User: The target is a eukaryotic U2A'/phosphoprotein 32 family A C-terminal domain-containing protein, possibly just one domain of it: MHLRGYKAPAIENFGSTHDQFDTVDLTDNEIRKLDGFPLLKRLKHIILTDNKIIRIAEDLTFQVPNLETLILSGNNFAELKDLDPLSLCKNLTFLTLAQCPVALKPNYRLYVVFRIPNVSLLMSVLVSYFFIK

The starting binder is a nanobody: QVQLVESGGGSAQPGGSLRLSCAVSGSIFDEYVMGWFRQAPGKQRELVARISSELDETNYADSVKGRFTISRDNGWNTVYLQSNSLKPEDSAVYYCNVIAVLPETDGLKRYWGQGTQVTVSS

Predicted structure:
């Protein structure tokens, strides 16, 4: 599902989304918080490139329980502790925060793998070719 | 090549103890996380304990807090899991795991041991 460039300030602006897609592309919006999904059991891959996100819902794993891939490149994350809600996402295996301020913090990569036990791939650059849909 | 060699598994009585060891050899990494995962039949693999080289932190699954202790030698060549007050629910294959940051920045490498069986009598 492609929702690029709408300048949407929040994910709940797309609140009529049915649980029928495994991938959503929200690139180039103005989302400030990774939050506001209805229960989406089929959703596995979320692309949020070039938004304004600074925070993650503490209950994100209840909204998207089967999340596997999260592309947060070009967002505004600045503090390592703000990534901690992702520790509850048990299936999260691919994550990128390239071009976020947080990716410049000392020990950023080790912090992520320490907090998010199933992450197998953490990319420091934008890589969108993995998800040809 | 990086090798993880686990030892110390076996059978125990309820309330007993086992000490698991994981010897790490091969490539040298600057930054890494070491730990133990376990998988019981019919269950998903779960984190048991982890220790970080740079964060100087440990993390435990709730089911083992106060009973299990993760440690390492000063050279980070061996990681240990002291498993006390064992319960039948602790029966599983225990896997040593290393996650390393590669010096030339192409990402993370995750290494797994072969696994060692822990069986606690019911």
């Amino acid at each position: 599902m492609h929702l690029r460039g709408y300048k949407a300030p929040a994910i709940e602006n797309f609140g009529s989304t049915h649980d029928q897609f495994d991938t959503v592309d929200l690139t180039d919006n103005e989302i400030r918080k990774l939050d506001g999904f209805p229960l989406l059991k089929r959703l596995k891959h979320i692309i949020l490139t070039d938004n304004k996100i600074i925070r993650i819902a503490e209950d994100l794993t209840f909204q998207v329980p089967n999340l596997e891939t999260l592309i947060l490149s070009g967002n505004n994350f600045a503090e390592l502790k703000d990534l901690d809600p992702l520790s509850l996402c048990k299936n999260l295996t691919f994550l990128t925060l390239a071009q976020c301020p947080v990716a410049l913090k000392p020990n950023y990569r080790l912090y992520v793998v320490f907090r998010i036990p199933n992450v197998s791939l953490l990319m420091s650059v934008l890589v969108s070719y993995f998800f040809i849909k | 090549q990086v090798q993880l060699v686990e030892s110390g598994g076996g059978s125990a009585q309820p309330g007993g103890s086992l000490r698991l060891s994981c010897a790490v050899s091969g490539s040298i990494f600057d930054e890494y996380v070491m730990g133990w995962f376990r998988q019981a039949p019919g269950k998903q693999r779960e984190l048991v304990a982890r220790i970080s080289s740079e964060l100087d932190e440990t993390n435990y699954a709730d089911s083992v807090k106060g009973r299990f202790t993760i440690s390492r030698d000063n050279g980070w060549n061996t990681v240990y899991l002291q498993s006390n007050s064992l319960k039948p629910e602790d029966s599983a294959v225990y896997y040593c795991n290393v996650i390393a940051v590669l010096p030339e920045t192409d990402g993370l490498k995750r290494y797994w041991g072969q696994g060692t069986q822990v069986t606690v009598s019911s």

Where does it sit?

Advisor: On a helical patch around the target's L110, Y111, V113 and F114, and the adjoining loop. Numbering runs sequentially along each chain, not by an antibody scheme. All structures and binding effects here are computed, not measured.

User: The first candidate is R110K. The binder's R110, in CDR3, hydrogen-bonds to the backbone of target V119. What happens?

Advisor: Computed binding stays level, and the start remains the incumbent, the best design so far. Lysine only grazes target N118, V119 and S120. A new backbone hydrogen bond from binder L102 to target R109 may compensate.

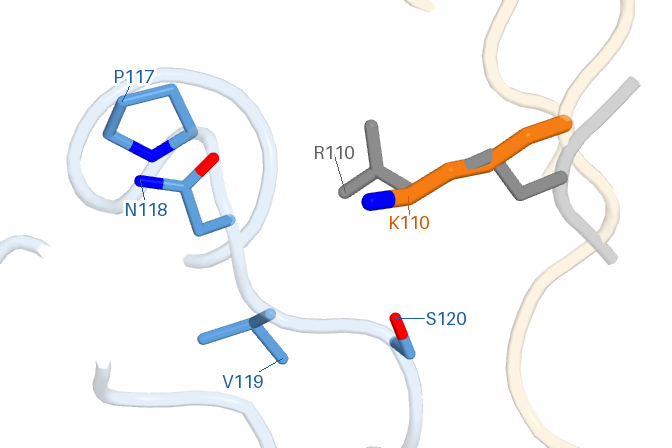
R110K beside target P117 to S120, with the old side chain gray, the new one orange and target residues blue. In every panel, a dashed line is a polar contact in that particular model; the text follows the consensus of the predictions, so the two can differ.

User: What about E57Y in CDR2? The glutamate rests on target F114 and forms a salt bridge with R115.

Advisor: It is predicted to impair binding. No reliable pose emerges, so lost charge pairing and excess bulk are only possible explanations.

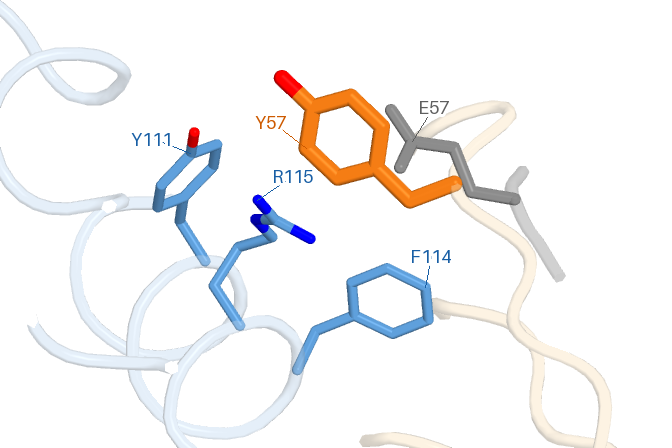
E57Y with target Y111, F114 and R115.

User: And L108V, shortening a CDR3 leucine that lies against target V113?

Advisor: Expected affinity hardly moves, so the incumbent stays. Valine meets target S120 instead, suggesting that the leucine's contact is dispensable.

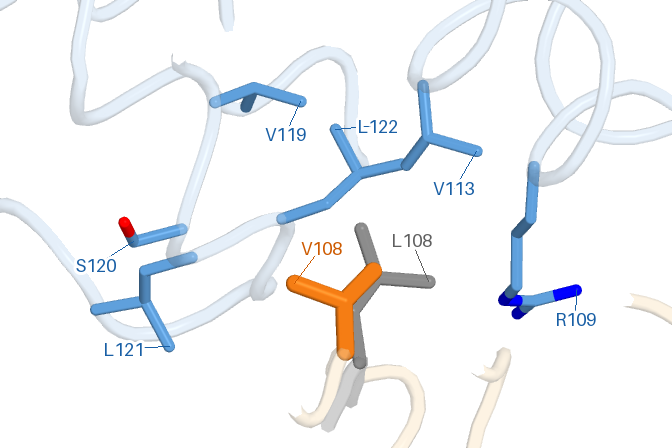
L108V with target V113, S120 and their neighbours.

User: Y32 in CDR1 only brushes target L110. How does Y32L fare?

Advisor: The modelled interaction gets weaker. The candidate has no dependable pose, and the tyrosine's faint contact doesn't explain the loss.

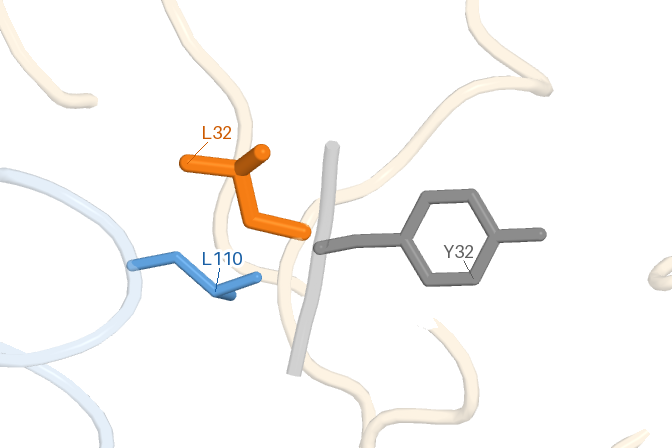
L32 replaces Y32 near target L110.

User: L55 in CDR2 sits against target Y111 and F114. What does L55Y do?

Advisor: Computed binding goes down. Placement is uncertain, but a rigid ring may fit less easily than leucine beside those aromatics.

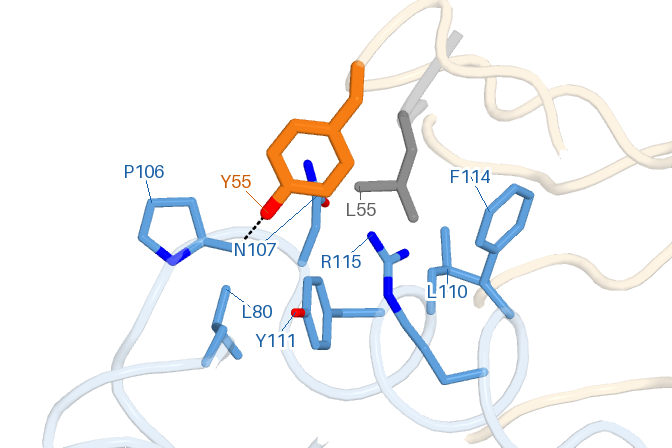
L55Y among target residues including L110, Y111 and F114.

User: Suppose L55V comes with R50L? Besides the leucine's aromatic contacts, CDR2's R50 touches target F114 and hydrogen-bonds to the V113 backbone.

Advisor: That candidate is less likely to bind, by the model, and its pose is unresolved. Leucine cannot supply arginine's side-chain hydrogen bond, and valine shortens the reach at 55. Either could matter.

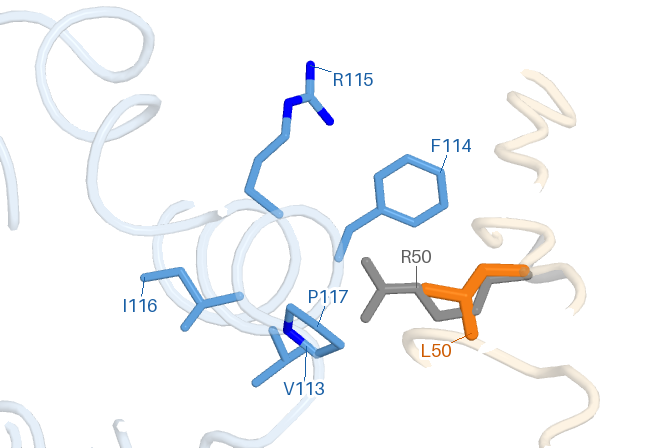
R50L, laid onto the earlier pose, with target V113 to P117.

User: Back at the tyrosine that skims target L110, what about Y32N?

Advisor: This is predicted to improve binding and becomes the incumbent. Asparagine still scarcely reaches target L110, but binder L102 gains a backbone hydrogen bond to target R109, and binder L108 meets target L121. The benefit may be indirect, with a small polar residue letting the loops settle differently.

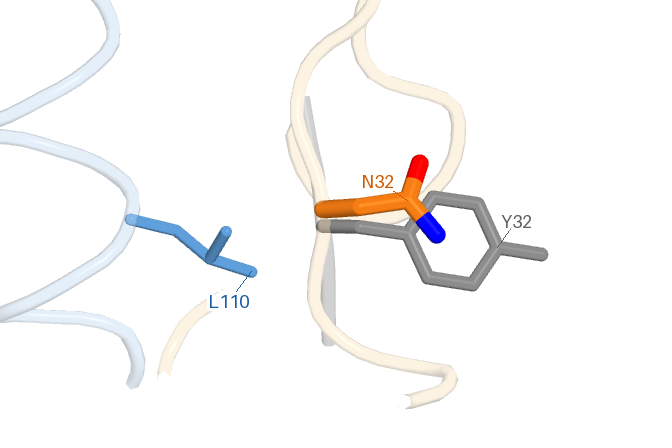
Y32N near target L110.

User: With N32 kept, how about E57L, replacing the glutamate that touches target F114 and pairs with R115?

Advisor: The modelled interaction gets stronger, and this change is carried forward too. Leucine lies against target Y111 and F114, so nonpolar packing appears to outweigh the salt bridge. Binder E31 and E54 also gain contacts with target N107, while binder L55 leaves target L110 and F114.

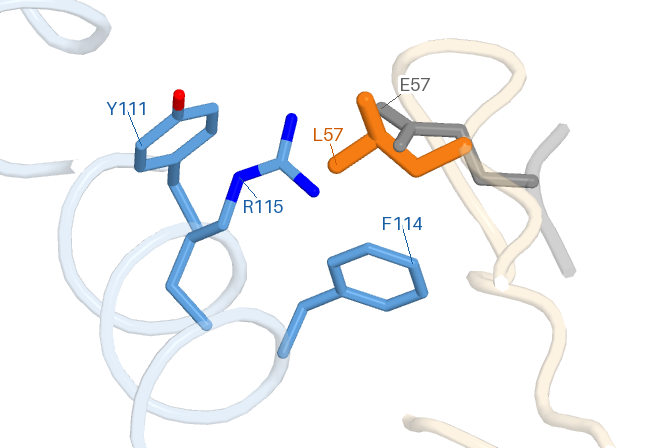
E57L with target Y111, F114 and R115.

User: Binder L55 now rests on target N107 and Y111. What does L55Y do here?

Advisor: It is expected to reduce affinity sharply. No trustworthy pose appears, but two setbacks suggest that tyrosine suits this position poorly.

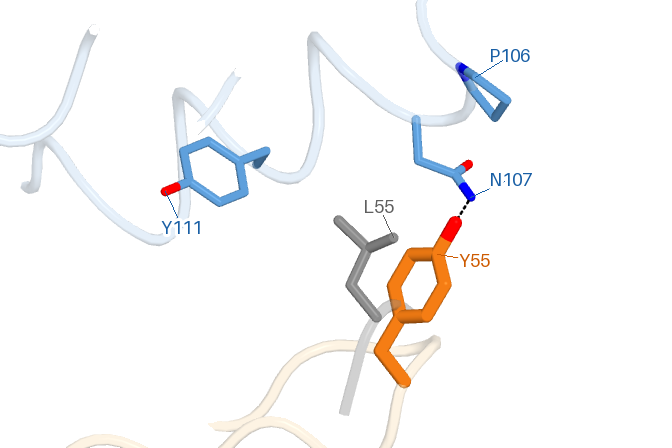
L55Y with target P106, N107 and Y111.

User: Consider N32L with L57F. The asparagine grazes target L110, and the leucine contacts Y111 and F114.

Advisor: Computed binding goes down steeply, with no settled pose. Leucine at 32 and an aromatic at 57 are each unfavorable in earlier candidates, so both may contribute.

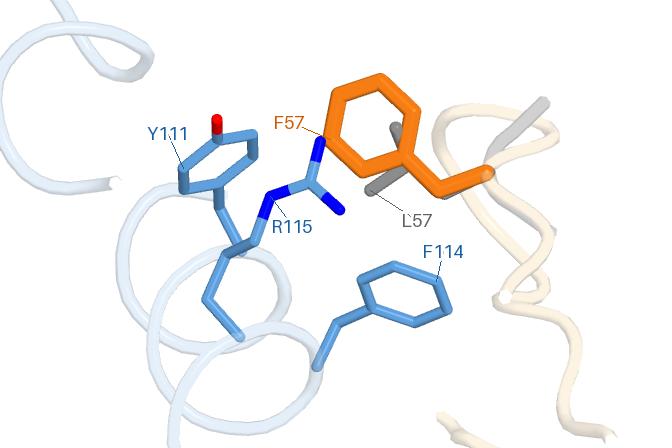
L57F, laid onto the earlier pose, with target Y111, F114 and R115.

User: What about R50K with L108T? The arginine now hydrogen-bonds to the target's F114 backbone and touches F114 and P117, while the leucine contacts V113.

Advisor: The pair is expected to enhance affinity, and both join the incumbent. Lysine keeps both interactions with target F114 but leaves P117. Threonine hardly reaches target V113, which binder V101 now contacts, and binder R110 loses its bond to target V119. This candidate alone cannot apportion the credit.

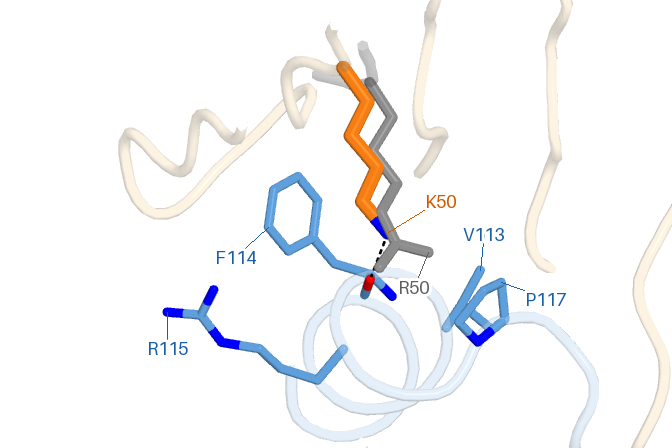
R50K with target V113, F114, R115 and P117.

User: S53 in CDR2 makes only glancing contact with target L110. And S53T?

Advisor: The modelled interaction gets much weaker. Threonine has no stable target contact, and binder E31, L57 and V101 lose contacts with target N107, Y111 and V113, respectively. The added branching may distort the loop and shift the interface.

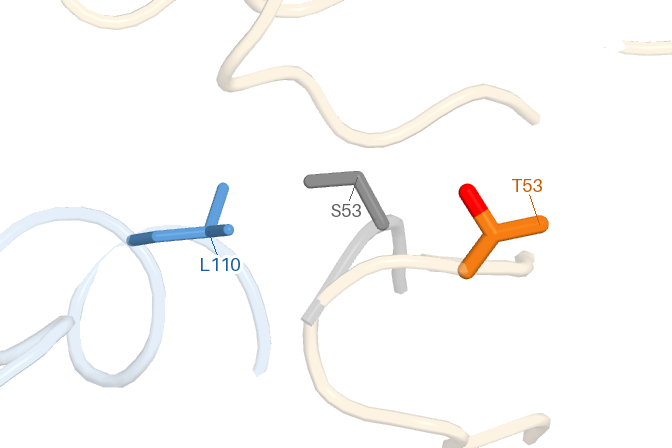
S53T near target L110.

User: Binder K50 holds target F114 through packing and a bond to its backbone. What if K50R restores arginine?

Advisor: It is predicted to impair binding. Arginine keeps those interactions and adds target P117, so the contacts don't explain the drop. The comparison does isolate a preference for lysine when binder T108 is present.

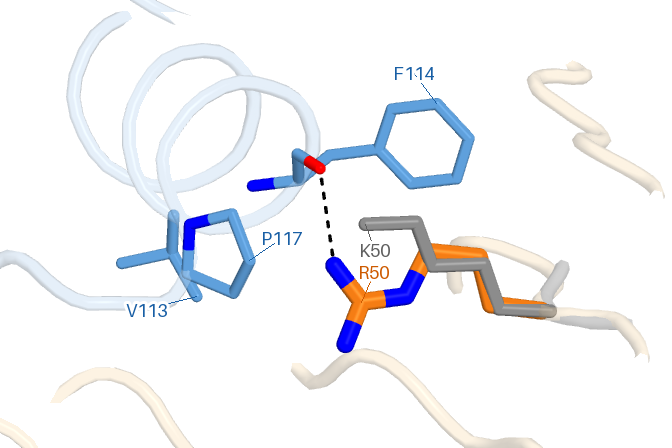
K50R with target V113, F114 and P117.

User: V101 in CDR3 nestles against target R109, L110 and V113. How does V101G fare?

Advisor: It is far less likely to bind, by the model. Glycine makes no lasting target contact. Removing the side chain probably leaves a hydrophobic gap and may loosen the loop.

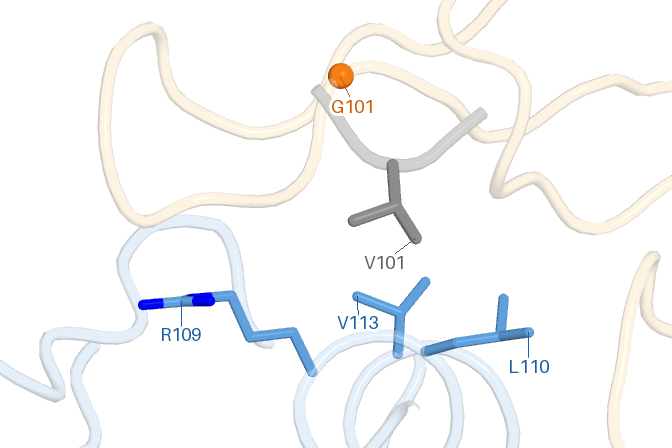
V101G with target R109, L110 and V113.

User: And V101K at that same patch, together with L57Y, where leucine meets target Y111 and F114?

Advisor: Computed binding falls a long way, and the pose is uncertain. Lysine might bring positive charge too near target R109, and tyrosine might crowd the aromatics, but the effects aren't separated.

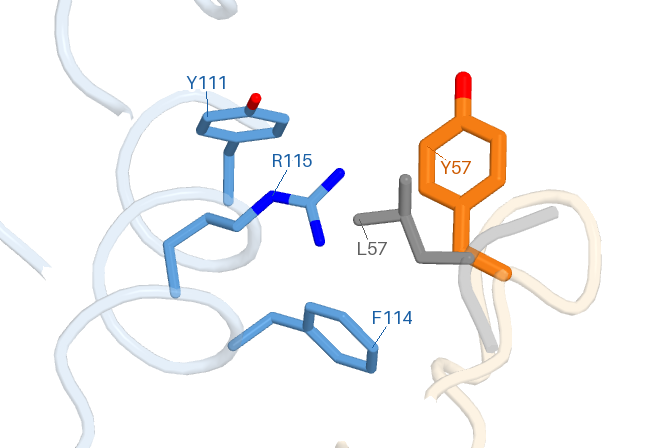
L57Y, laid onto the earlier pose, with target Y111, F114 and R115.

User: T105 in CDR3 hydrogen-bonds through its backbone to target R109. What about T105S?

Advisor: Predicted binding is essentially unchanged, and the incumbent stays. Serine keeps the bond, which presumably has no need of threonine's methyl group.

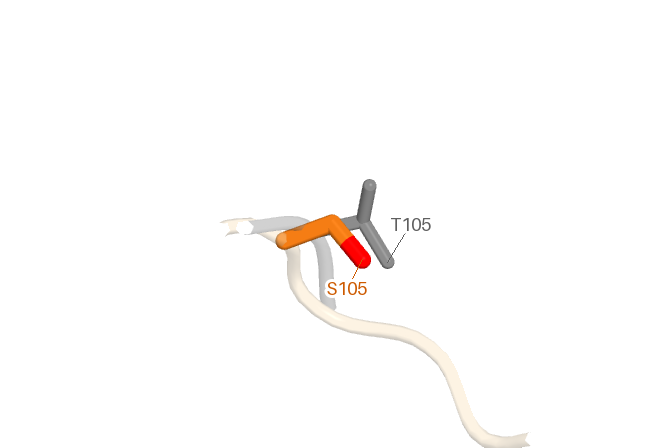
T105S, with no target residue close enough to draw.

User: Take I28L with R110K. The CDR1 isoleucine has no regular target contact, and the arginine now bonds to the target's P117 backbone.

Advisor: The modelled interaction is about as strong as before, and neither change is kept. Leucine also makes no stable contact, and lysine just brushes target P117. The arginine's bond again looks dispensable.

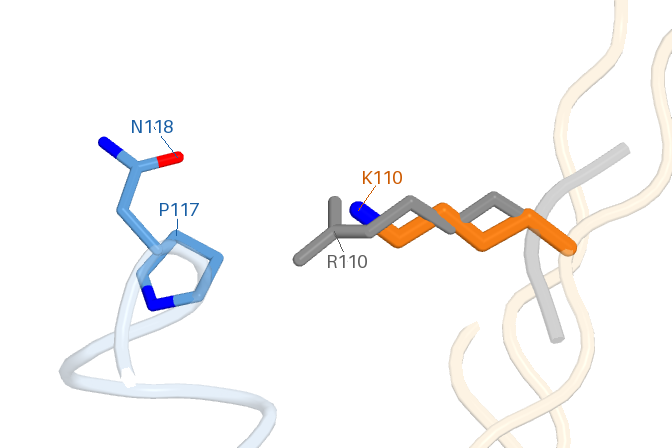
R110K with target P117 and N118.

User: I99 in CDR3 leans on target V113. What does I99F do?

Advisor: It is expected to reduce affinity. Phenylalanine still contacts target V113, but target R109 trades its hydrogen bond with binder T105 for a salt bridge with binder D106. The larger ring may displace CDR3.

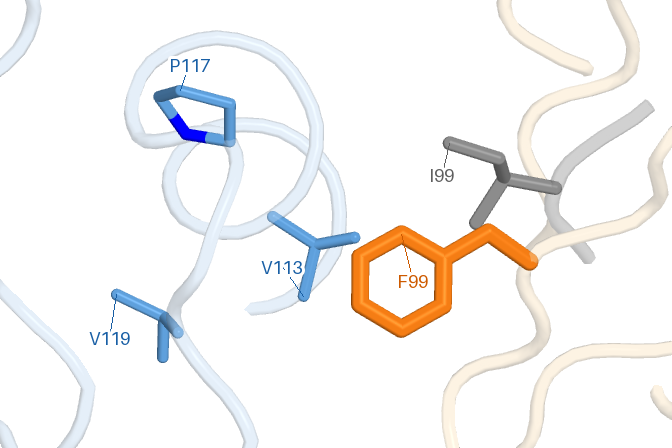
I99F with target V113, P117 and V119.

User: Which design comes out best overall?

Advisor: The one carrying Y32N, R50K, E57L and L108T: QVQLVESGGGSAQPGGSLRLSCAVSGSIFDENVMGWFRQAPGKQRELVAKISSELDLTNYADSVKGRFTISRDNGWNTVYLQSNSLKPEDSAVYYCNVIAVLPETDGTKRYWGQGTQVTVSS

Its predicted binding is far better than the starting design's, with moderate confidence in the modelled interface.

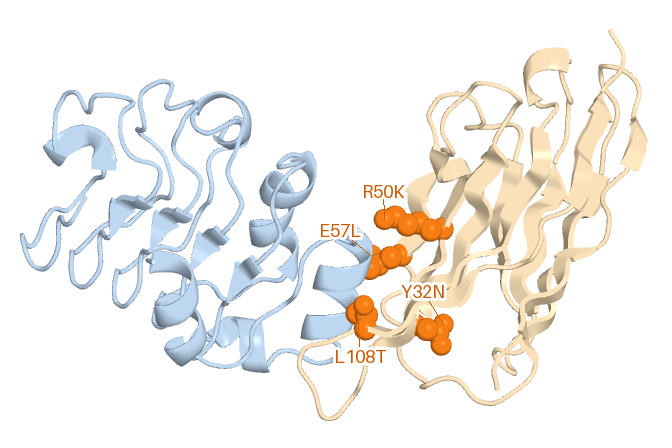
The whole final complex, target pale blue and binder pale orange, with side chains that differ from the start as orange spheres.

User: So what does this target want from a binder?

Advisor: The predictions favor medium-sized aliphatic side chains against its helical patch. Binder L55 and L57 cover target N107, Y111 and F114 between them, while binder I99 and V101 cover target R109, L110 and V113. Hydrogen bonds surround that core, from binder E31 to target N107, from binder K50 to the target's F114 backbone, and from the CDR3 backbone to target R109.

In the binder, the model prefers lysine to arginine at 50, asparagine to tyrosine or leucine at 32, and serine to threonine at 53, even though the last two positions hardly meet the target. Conservative changes at 28, 105, 108 and 110 appear tolerated. The predictions argue against aromatic rings at 55, 57 and 99, and against stripping the side chain from 101.